The target is cytidine deaminase: MIIKLTELARSAHENSYSPYSRFRVGAALLAKSGRIYIGANFENSSFGAGSCAERVALGSALAAGEREFEAICVYADRTVTPCGICRQALSEFGDMAVICAGDDGGRREYMLSELLPAAFSDEALH

The starting antibody Fv, numbered sequentially along each chain, is: VH: EVQLVESGGGLVKPGGSLRLSCAASGYNYNTRYSHWVRQAPGKGLEWIGYILTSSGLTHYNEKFKTRFTISVDKAKNSAYLQMNSLRAEDTAVYYCTRFLIFLPSRQYWGQGTLVTVSS VL: DIQMTQSPSSLSASVGDRVTITCRASEDIDEDLAWYQQKPGKVPKLLIYDASILQTGVPSRFSGTGSGTDYTLTISSLQPEDVATYFCQQTGTGTITFGQGTKLEIK

The predicted pose of the binder on its target:
Amino acid sequence: MIIKLTELARSAHENSYSPYSRFRVGAALLAKSGRIYIGANFENSSFGAGSCAERVALGSALAAGEREFEAICVYADRTVTPCGICRQALSEFGDMAVICAGDDGGRREYMLSELLPAAFSDEALH
Amino acid sequence: EVQLVESGGGLVKPGGSLRLSCAASGYNYNTRYSHWVRQAPGKGLEWIGYILTSSGLTHYNEKFKTRFTISVDKAKNSAYLQMNSLRAEDTAVYYCTRFLIFLPSRQYWGQGTLVTVSS
Amino acid sequence: DIQMTQSPSSLSASVGDRVTITCRASEDIDEDLAWYQQKPGKVPKLLIYDASILQTGVPSRFSGTGSGTDYTLTISSLQPEDVATYFCQQTGTGTITFGQGTKLEIK
């Protein structure tokens, strides 16, 4: 499964629309149903109008009716972890495995909860 | 660190029953699959089944599903293996182990408990 | 049920030798294969998962290859501490099946 997710994420990252940063990112999201959803980042000259690969994959999965996830692979030109916005977006649907890989040959494994520790309590927010 | 401790093994006569326990000290996402695996003396490993600790959903090796039942007590962070109609060939060390099926890199094993089925 | 057949069942080799153990699945398991090492009196230890991914802390002399039904564990240069029984494990079908094991000894 991990190699399959990684290859799908790598293939998706080839289709990135990243003319401004020149940094390509692909994602492959495994739902509990066994279905896999892909995404690639797209950029805009107004940066707020773009989206990361992880949120594109998540959006595709949600549109197909998925609500529960097992893992996401993020493949980029260089091995990176998801950004904070993507960590938060994914965390809405519970914990999952996060596999990070890149053209540099790097590979790292996390749980999403390790990258975005448990939500603060009401007392932590006072 | 998650640690698993099996208990409840011992000597039992053929046709008897035995309940094994697996107490876990700790929890994380990797521990939501609780498996039972056995190893007869001088033999290989044999998977019995798993339970999802969150939902109680089970999957069994078909060989065992009529005689063996896996359950969980979430309050005690414990999983159980109920073995009925025991036979001599059920003599083995029984392990509890916890790992995600699709990402087994973070796995935990107990030390095993011996079950001997003998007249 | 998927059957996993390991070959050979036992093996004797010298320190420094290249050792190869094979595992054959009765059907395609889509690289959802792990390799375990078990020393006498010890619990099994994961070496390799997803056919080729080396577990953290496992020496680089261990490697895995294969696809479909045929998988191979290789020890590039056998060391004295590698004396153990080795098992393959499939997870590709929602059930789990171990191979029967390969006992590795030093000559």

All structures and outcomes here are model predictions, not experimental results.

Problem: In CDR-H3, VH Leu100 has no steady target contact. Say whether p.Leu100Asn raises predicted binding.

Solution: It does, and this variant becomes the working design. Asn100 grazes target Glu70, Ala97 and Met111, while VH Leu103 gains contact with target Ala97 and VH Tyr29 and Phe102 lose some packing. A polar side chain may suit the acidic neighbour or help the loop settle.

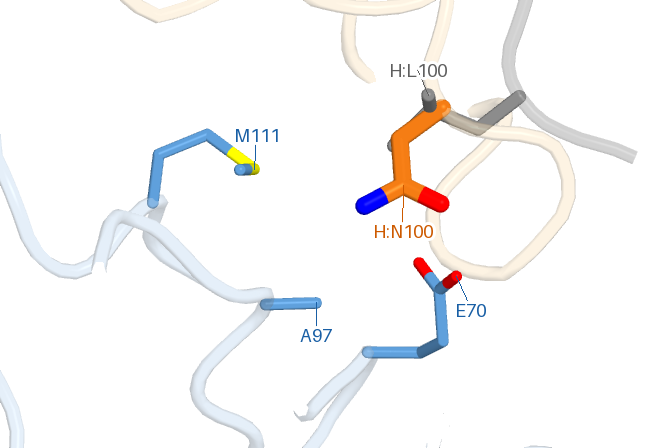
VH p.Leu100Asn near target Glu70, Ala97 and Met111, with the old side chain gray, the new one orange and target residues blue. These views use one predicted model apiece and draw its polar contacts as dashes; only those that persist from model to model count as bonds in the text.

Problem: VH Leu103 (CDR-H3) rests against target Ala97, Glu109 and Met111, and VL Ile53 (CDR-L2) against target Ile2 and Ile3. Does VH p.Leu103Lys + VL p.Ile53Val improve the modelled fit?

Solution: No, predicted binding is far worse, and the antibody cannot be placed reliably. Burying a charge on a largely hydrophobic patch could be costly, as could shortening Ile53, but their effects cannot be separated.

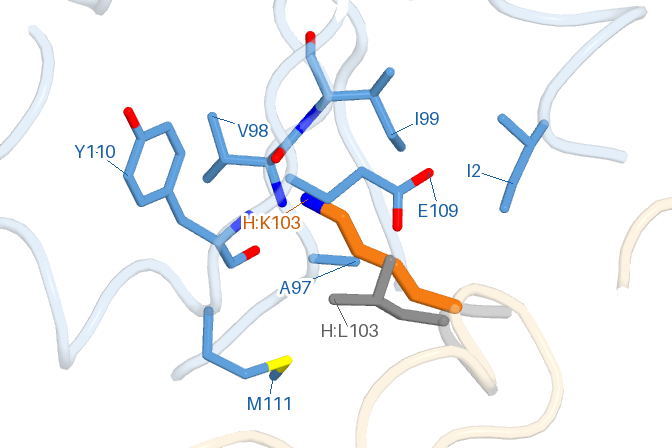
VH p.Leu103Lys, laid onto the earlier pose, near target Ala97, Glu109 and Met111.

Problem: Framework residue VL Tyr49 lies against target Ile2 and Glu109 and hydrogen-bonds to the latter. Is it correct that p.Tyr49Trp outperforms the working design in predicted binding?

Solution: Incorrect; it underperforms, and its pose is uncertain. Tryptophan is bulkier and lacks the hydroxyl, so it probably cannot reproduce tyrosine's fit.

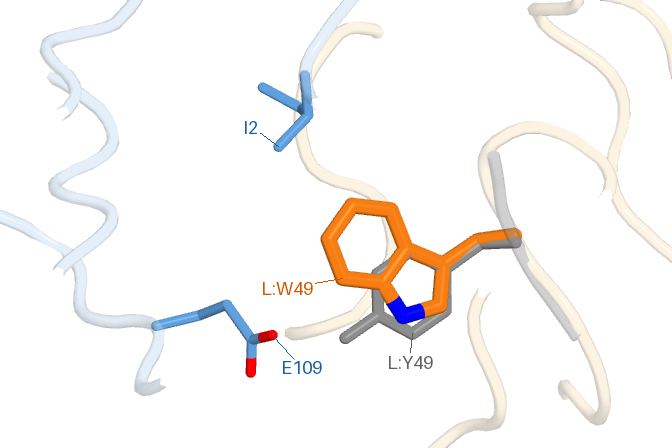
VL p.Tyr49Trp beside target Ile2 and Glu109.

Problem: VH Leu52 (CDR-H2) only brushes target Lys32, while VL Tyr49 holds target Ile2 and Glu109. Is VH p.Leu52Tyr + VL p.Tyr49Thr predicted to bind worse than the working design?

Solution: Yes, it is worse. Tyr52 lies against target Lys32, but Thr49 makes no lasting contact. The pose shifts, and despite new contacts elsewhere, VH Leu103 and Ser105 both let go of target Glu109. Threonine is probably too short, though either mutation could be responsible.

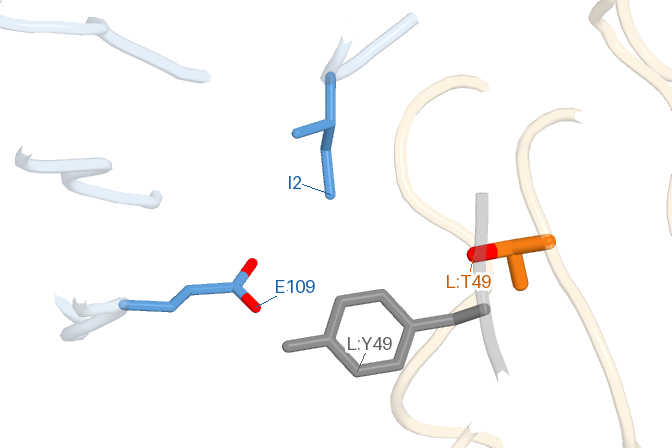
VL p.Tyr49Thr with target Ile2 and Glu109.

Problem: VH Ser105 (CDR-H3) hydrogen-bonds to target Glu109. Should I expect p.Ser105Gly to leave binding intact, or change it?

Solution: Expect a large change for the worse, with no dependable pose. Glycine removes the hydroxyl and adds backbone flexibility, which may unsettle the loop.

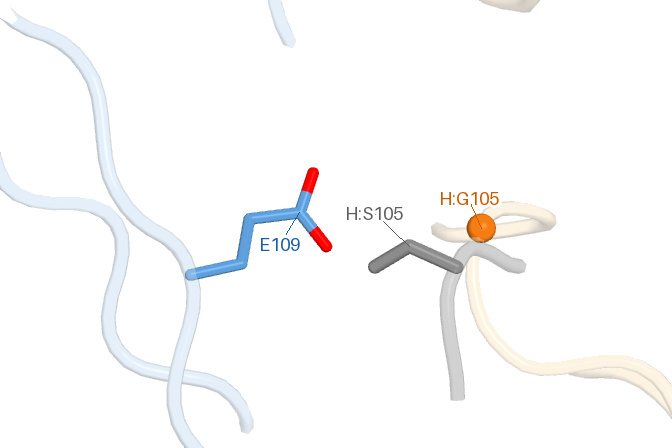
VH p.Ser105Gly beside target Glu109.

Problem: VH Leu52 still only skims target Lys32. Is p.Leu52Asp predicted to bind worse than the working design?

Solution: No, it's better, and Asp52 joins Asn100 in the working design. It forms a salt bridge with target Lys32, likely a better use of that charge than leucine offers. VH Leu103 and Arg106 gain packing on target Tyr110 and Glu114 respectively, although VL Asp30 loses its salt bridge to target Lys4.

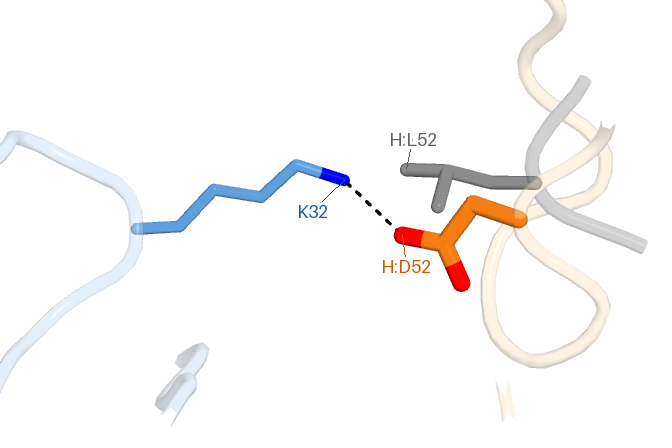
VH p.Leu52Asp beside target Lys32.

Problem: VH Ser55 (CDR-H2) has only slight contact with target Lys32. Say whether p.Ser55Asn raises predicted binding.

Solution: It doesn't; predicted binding is about flat, and serine stays. Asn55 merely grazes target Lys32 and Glu68, so this position seems peripheral.

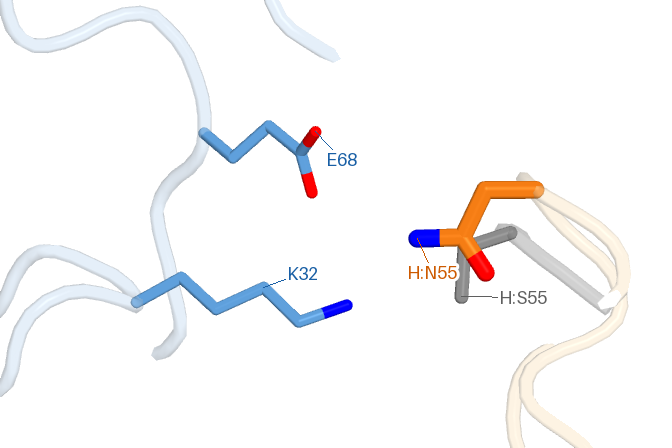
VH p.Ser55Asn near target Lys32 and Glu68.

Problem: VH Arg32 (CDR-H1) forms a salt bridge with target Glu70 and a hydrogen bond to the target's Phe69 backbone, but sits near the like charge of target Lys32. Does p.Arg32Tyr improve the modelled fit?

Solution: No, predicted binding worsens. Tyr32 lies against target Met111 and makes neither polar interaction. Those bonds apparently outweigh any repulsion from the lysine.

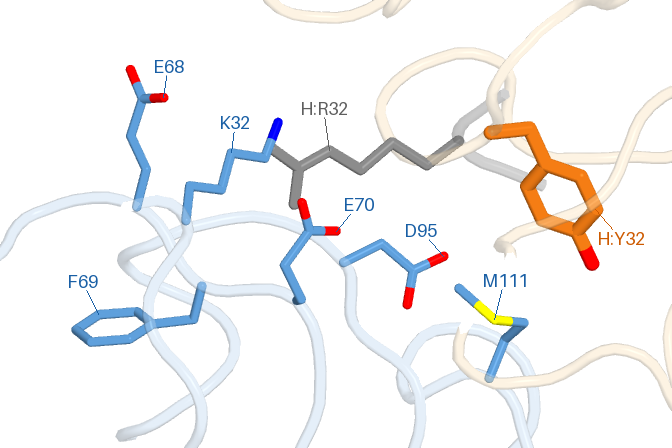
VH p.Arg32Tyr among target Lys32, Phe69, Glu70 and Met111.

Problem: VH Ser105 donates a hydrogen bond to target Glu109. Is it correct that p.Ser105Asn outperforms the working design in predicted binding?

Solution: Incorrect; it underperforms. Asn105 keeps the bond, but neighbouring VH Arg106 loses its packing against target Glu114. Together with the glycine result, this suggests that the position needs both a donor and serine's small size.

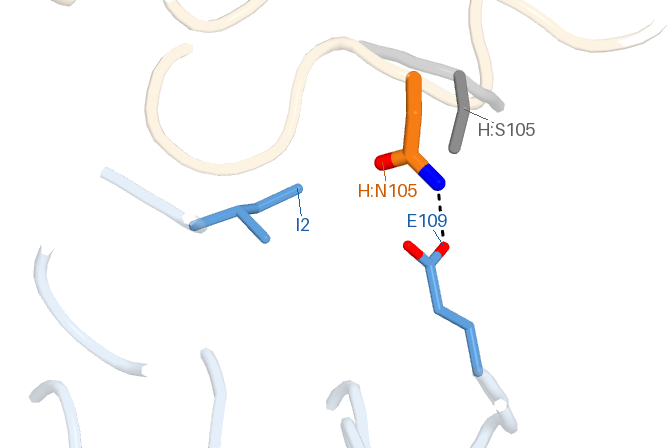
VH p.Ser105Asn near target Ile2 and Glu109, with the old binder laid onto the new pose.

Problem: VH Leu103 now covers target Ala97, Glu109, Tyr110 and Met111. Is p.Leu103Ile predicted to bind worse than the working design?

Solution: No, it is roughly equivalent, and leucine stays. Ile103 touches the same residues, with minor changes elsewhere. This patch of target strands seems to accept either branched hydrophobic shape.

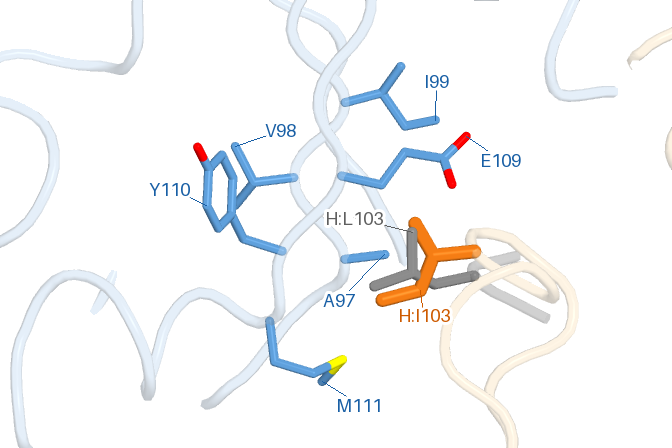
VH p.Leu103Ile against target Ala97, Glu109, Tyr110 and Met111.

Problem: In CDR-H1, VH Tyr29 has no stable target contact, and VH Tyr33 hydrogen-bonds to target Glu70. Should I expect p.Tyr29Val + p.Tyr33Glu to leave binding intact, or change it?

Solution: Expect a change for the worse. Val29 just brushes target Glu114, Glu33 holds no contact, and the salt bridge from VH Asp52 to target Lys32 disappears. Replacing a donor with an acid near target Glu70 is a plausible cause, though this round does not isolate it.

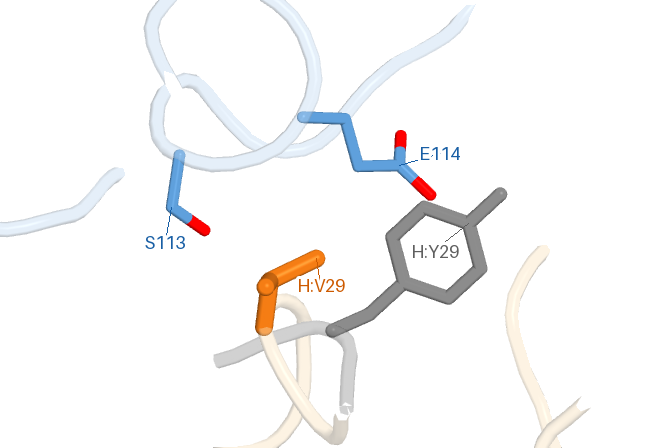
VH p.Tyr29Val near target Ser113 and Glu114.

Problem: VH Tyr29 remains without a steady partner on the target. Is p.Tyr29Phe predicted to bind worse than the working design?

Solution: No, they're comparable, and the mutation is not kept. Phe29 finds no steady partner either, so the hydroxyl appears to matter little.

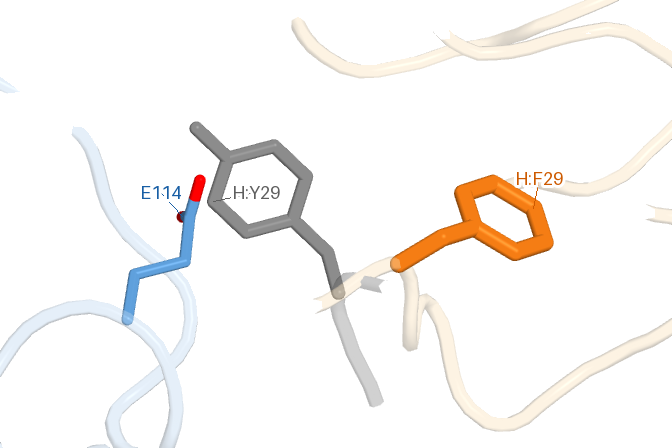
VH p.Tyr29Phe near target Glu114.

Problem: VH Tyr33 hydrogen-bonds to target Glu70. Say whether p.Tyr33Lys raises predicted binding.

Solution: It doesn't; it lowers it. Despite its opposite charge, Lys33 makes no lasting contact with target Glu70. VH Asp52 loses its salt bridge to target Lys32, although VL Asp30 regains target Lys4. A flexible amine seems a poor substitute for a hydroxyl positioned by a rigid ring.

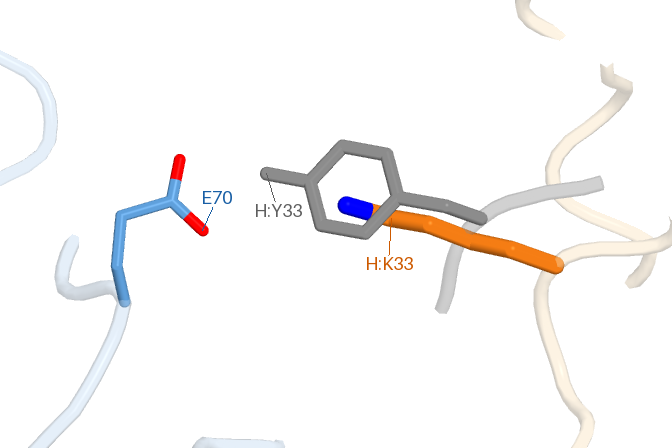
VH p.Tyr33Lys near target Glu70.

Problem: Does p.Tyr33Leu, at the same VH residue that bonds to target Glu70, improve the modelled fit?

Solution: No, predicted binding worsens. Leu33 has no steady contact, and VH Asp52 again parts from target Lys32. Acidic, basic and hydrophobic replacements all show this loss, suggesting that Tyr33 also supports the neighbouring salt bridge.

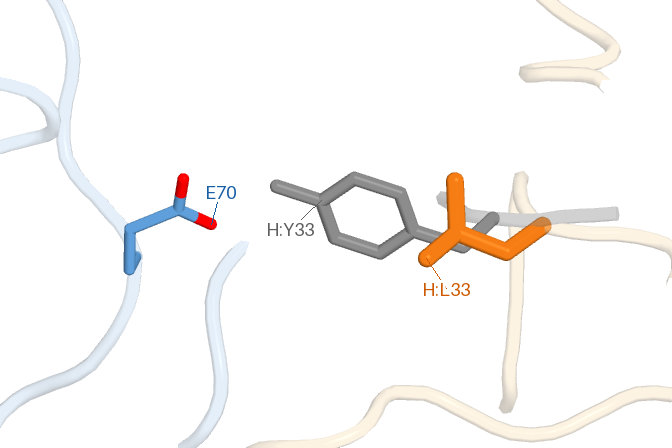
VH p.Tyr33Leu near target Glu70.

Problem: VH Tyr29 lacks a steady contact, while VH Phe102 (CDR-H3) presses against target Met1, Leu30 and Glu70. Is it correct that p.Tyr29Phe + p.Phe102Ile outperforms the working design in predicted binding?

Solution: Correct; it outperforms it, and both mutations are kept. Phe29 meets target Glu114, and Ile102 nestles against target Met1, Leu30 and Ala71. VH Asn30 gains a hydrogen bond to target Asp95 and VL Asp30 pairs with target Lys4, while VH Leu103 and Arg106 give up some packing. Since p.Tyr29Phe alone was neutral, the gain probably involves the smaller Ile102 fitting this hydrophobic spot, either by itself or together with Phe29.

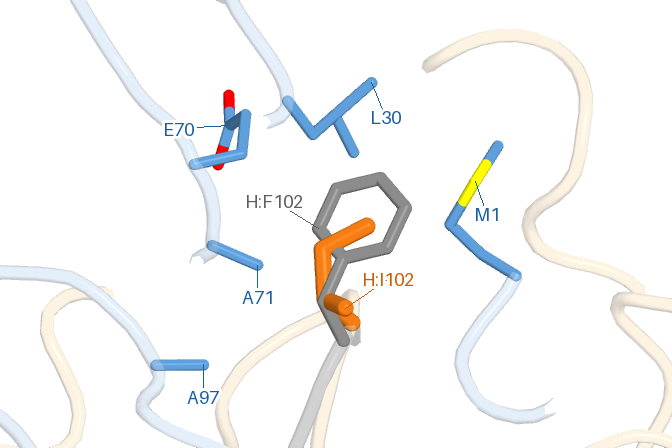
VH p.Phe102Ile among target Met1, Leu30, Glu70, Ala71 and Ala97.

The best design carries VH p.Tyr29Phe + p.Leu52Asp + p.Leu100Asn + p.Phe102Ile. It is predicted to bind far better than the starting antibody, and its interface is modelled with confidence.

Its sequence is: VH: EVQLVESGGGLVKPGGSLRLSCAASGYNFNTRYSHWVRQAPGKGLEWIGYIDTSSGLTHYNEKFKTRFTISVDKAKNSAYLQMNSLRAEDTAVYYCTRFNIILPSRQYWGQGTLVTVSS VL: DIQMTQSPSSLSASVGDRVTITCRASEDIDEDLAWYQQKPGKVPKLLIYDASILQTGVPSRFSGTGSGTDYTLTISSLQPEDVATYFCQQTGTGTITFGQGTKLEIK

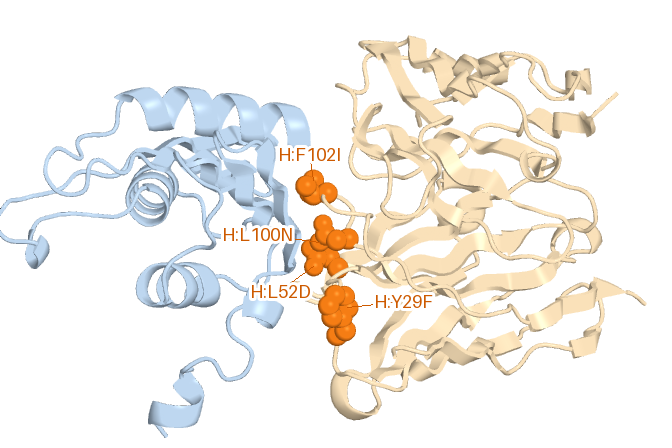
The whole final complex, with the target pale blue, the binder pale orange and side chains that differ from the start as orange spheres.

The predictions favor a hydrophobic centre surrounded by precisely placed polar groups. In the centre, VH Ile102 meets target Met1, Leu30 and Ala71, and leucine or isoleucine at VH 103 covers target Ala97 and Glu109, with polar Asn100 alongside against target Met111. Target Glu109 takes hydrogen bonds from small VH Ser105 and aromatic VL Tyr49. Target Glu70 is best served by VH Arg32 and Tyr33, and target Lys32 by an acid at VH 52.

Other contacts were not tested individually. VH Arg106 pairs with target Glu114, and VL Asp30 with target Lys4. VL Asp32 and Asp50 bond to the target's N-terminal backbone, and VL Ile53 covers target Ile2 and Ile3.

The predictions argue against replacing VH Arg32, Tyr33, Ser105 or VL Tyr49, even with residues that offer an opposite charge or retain a hydrogen bond. More tentatively, they disfavor a charge at VH 103. Conservative swaps at VH 29 or 55 alone are expected to change little.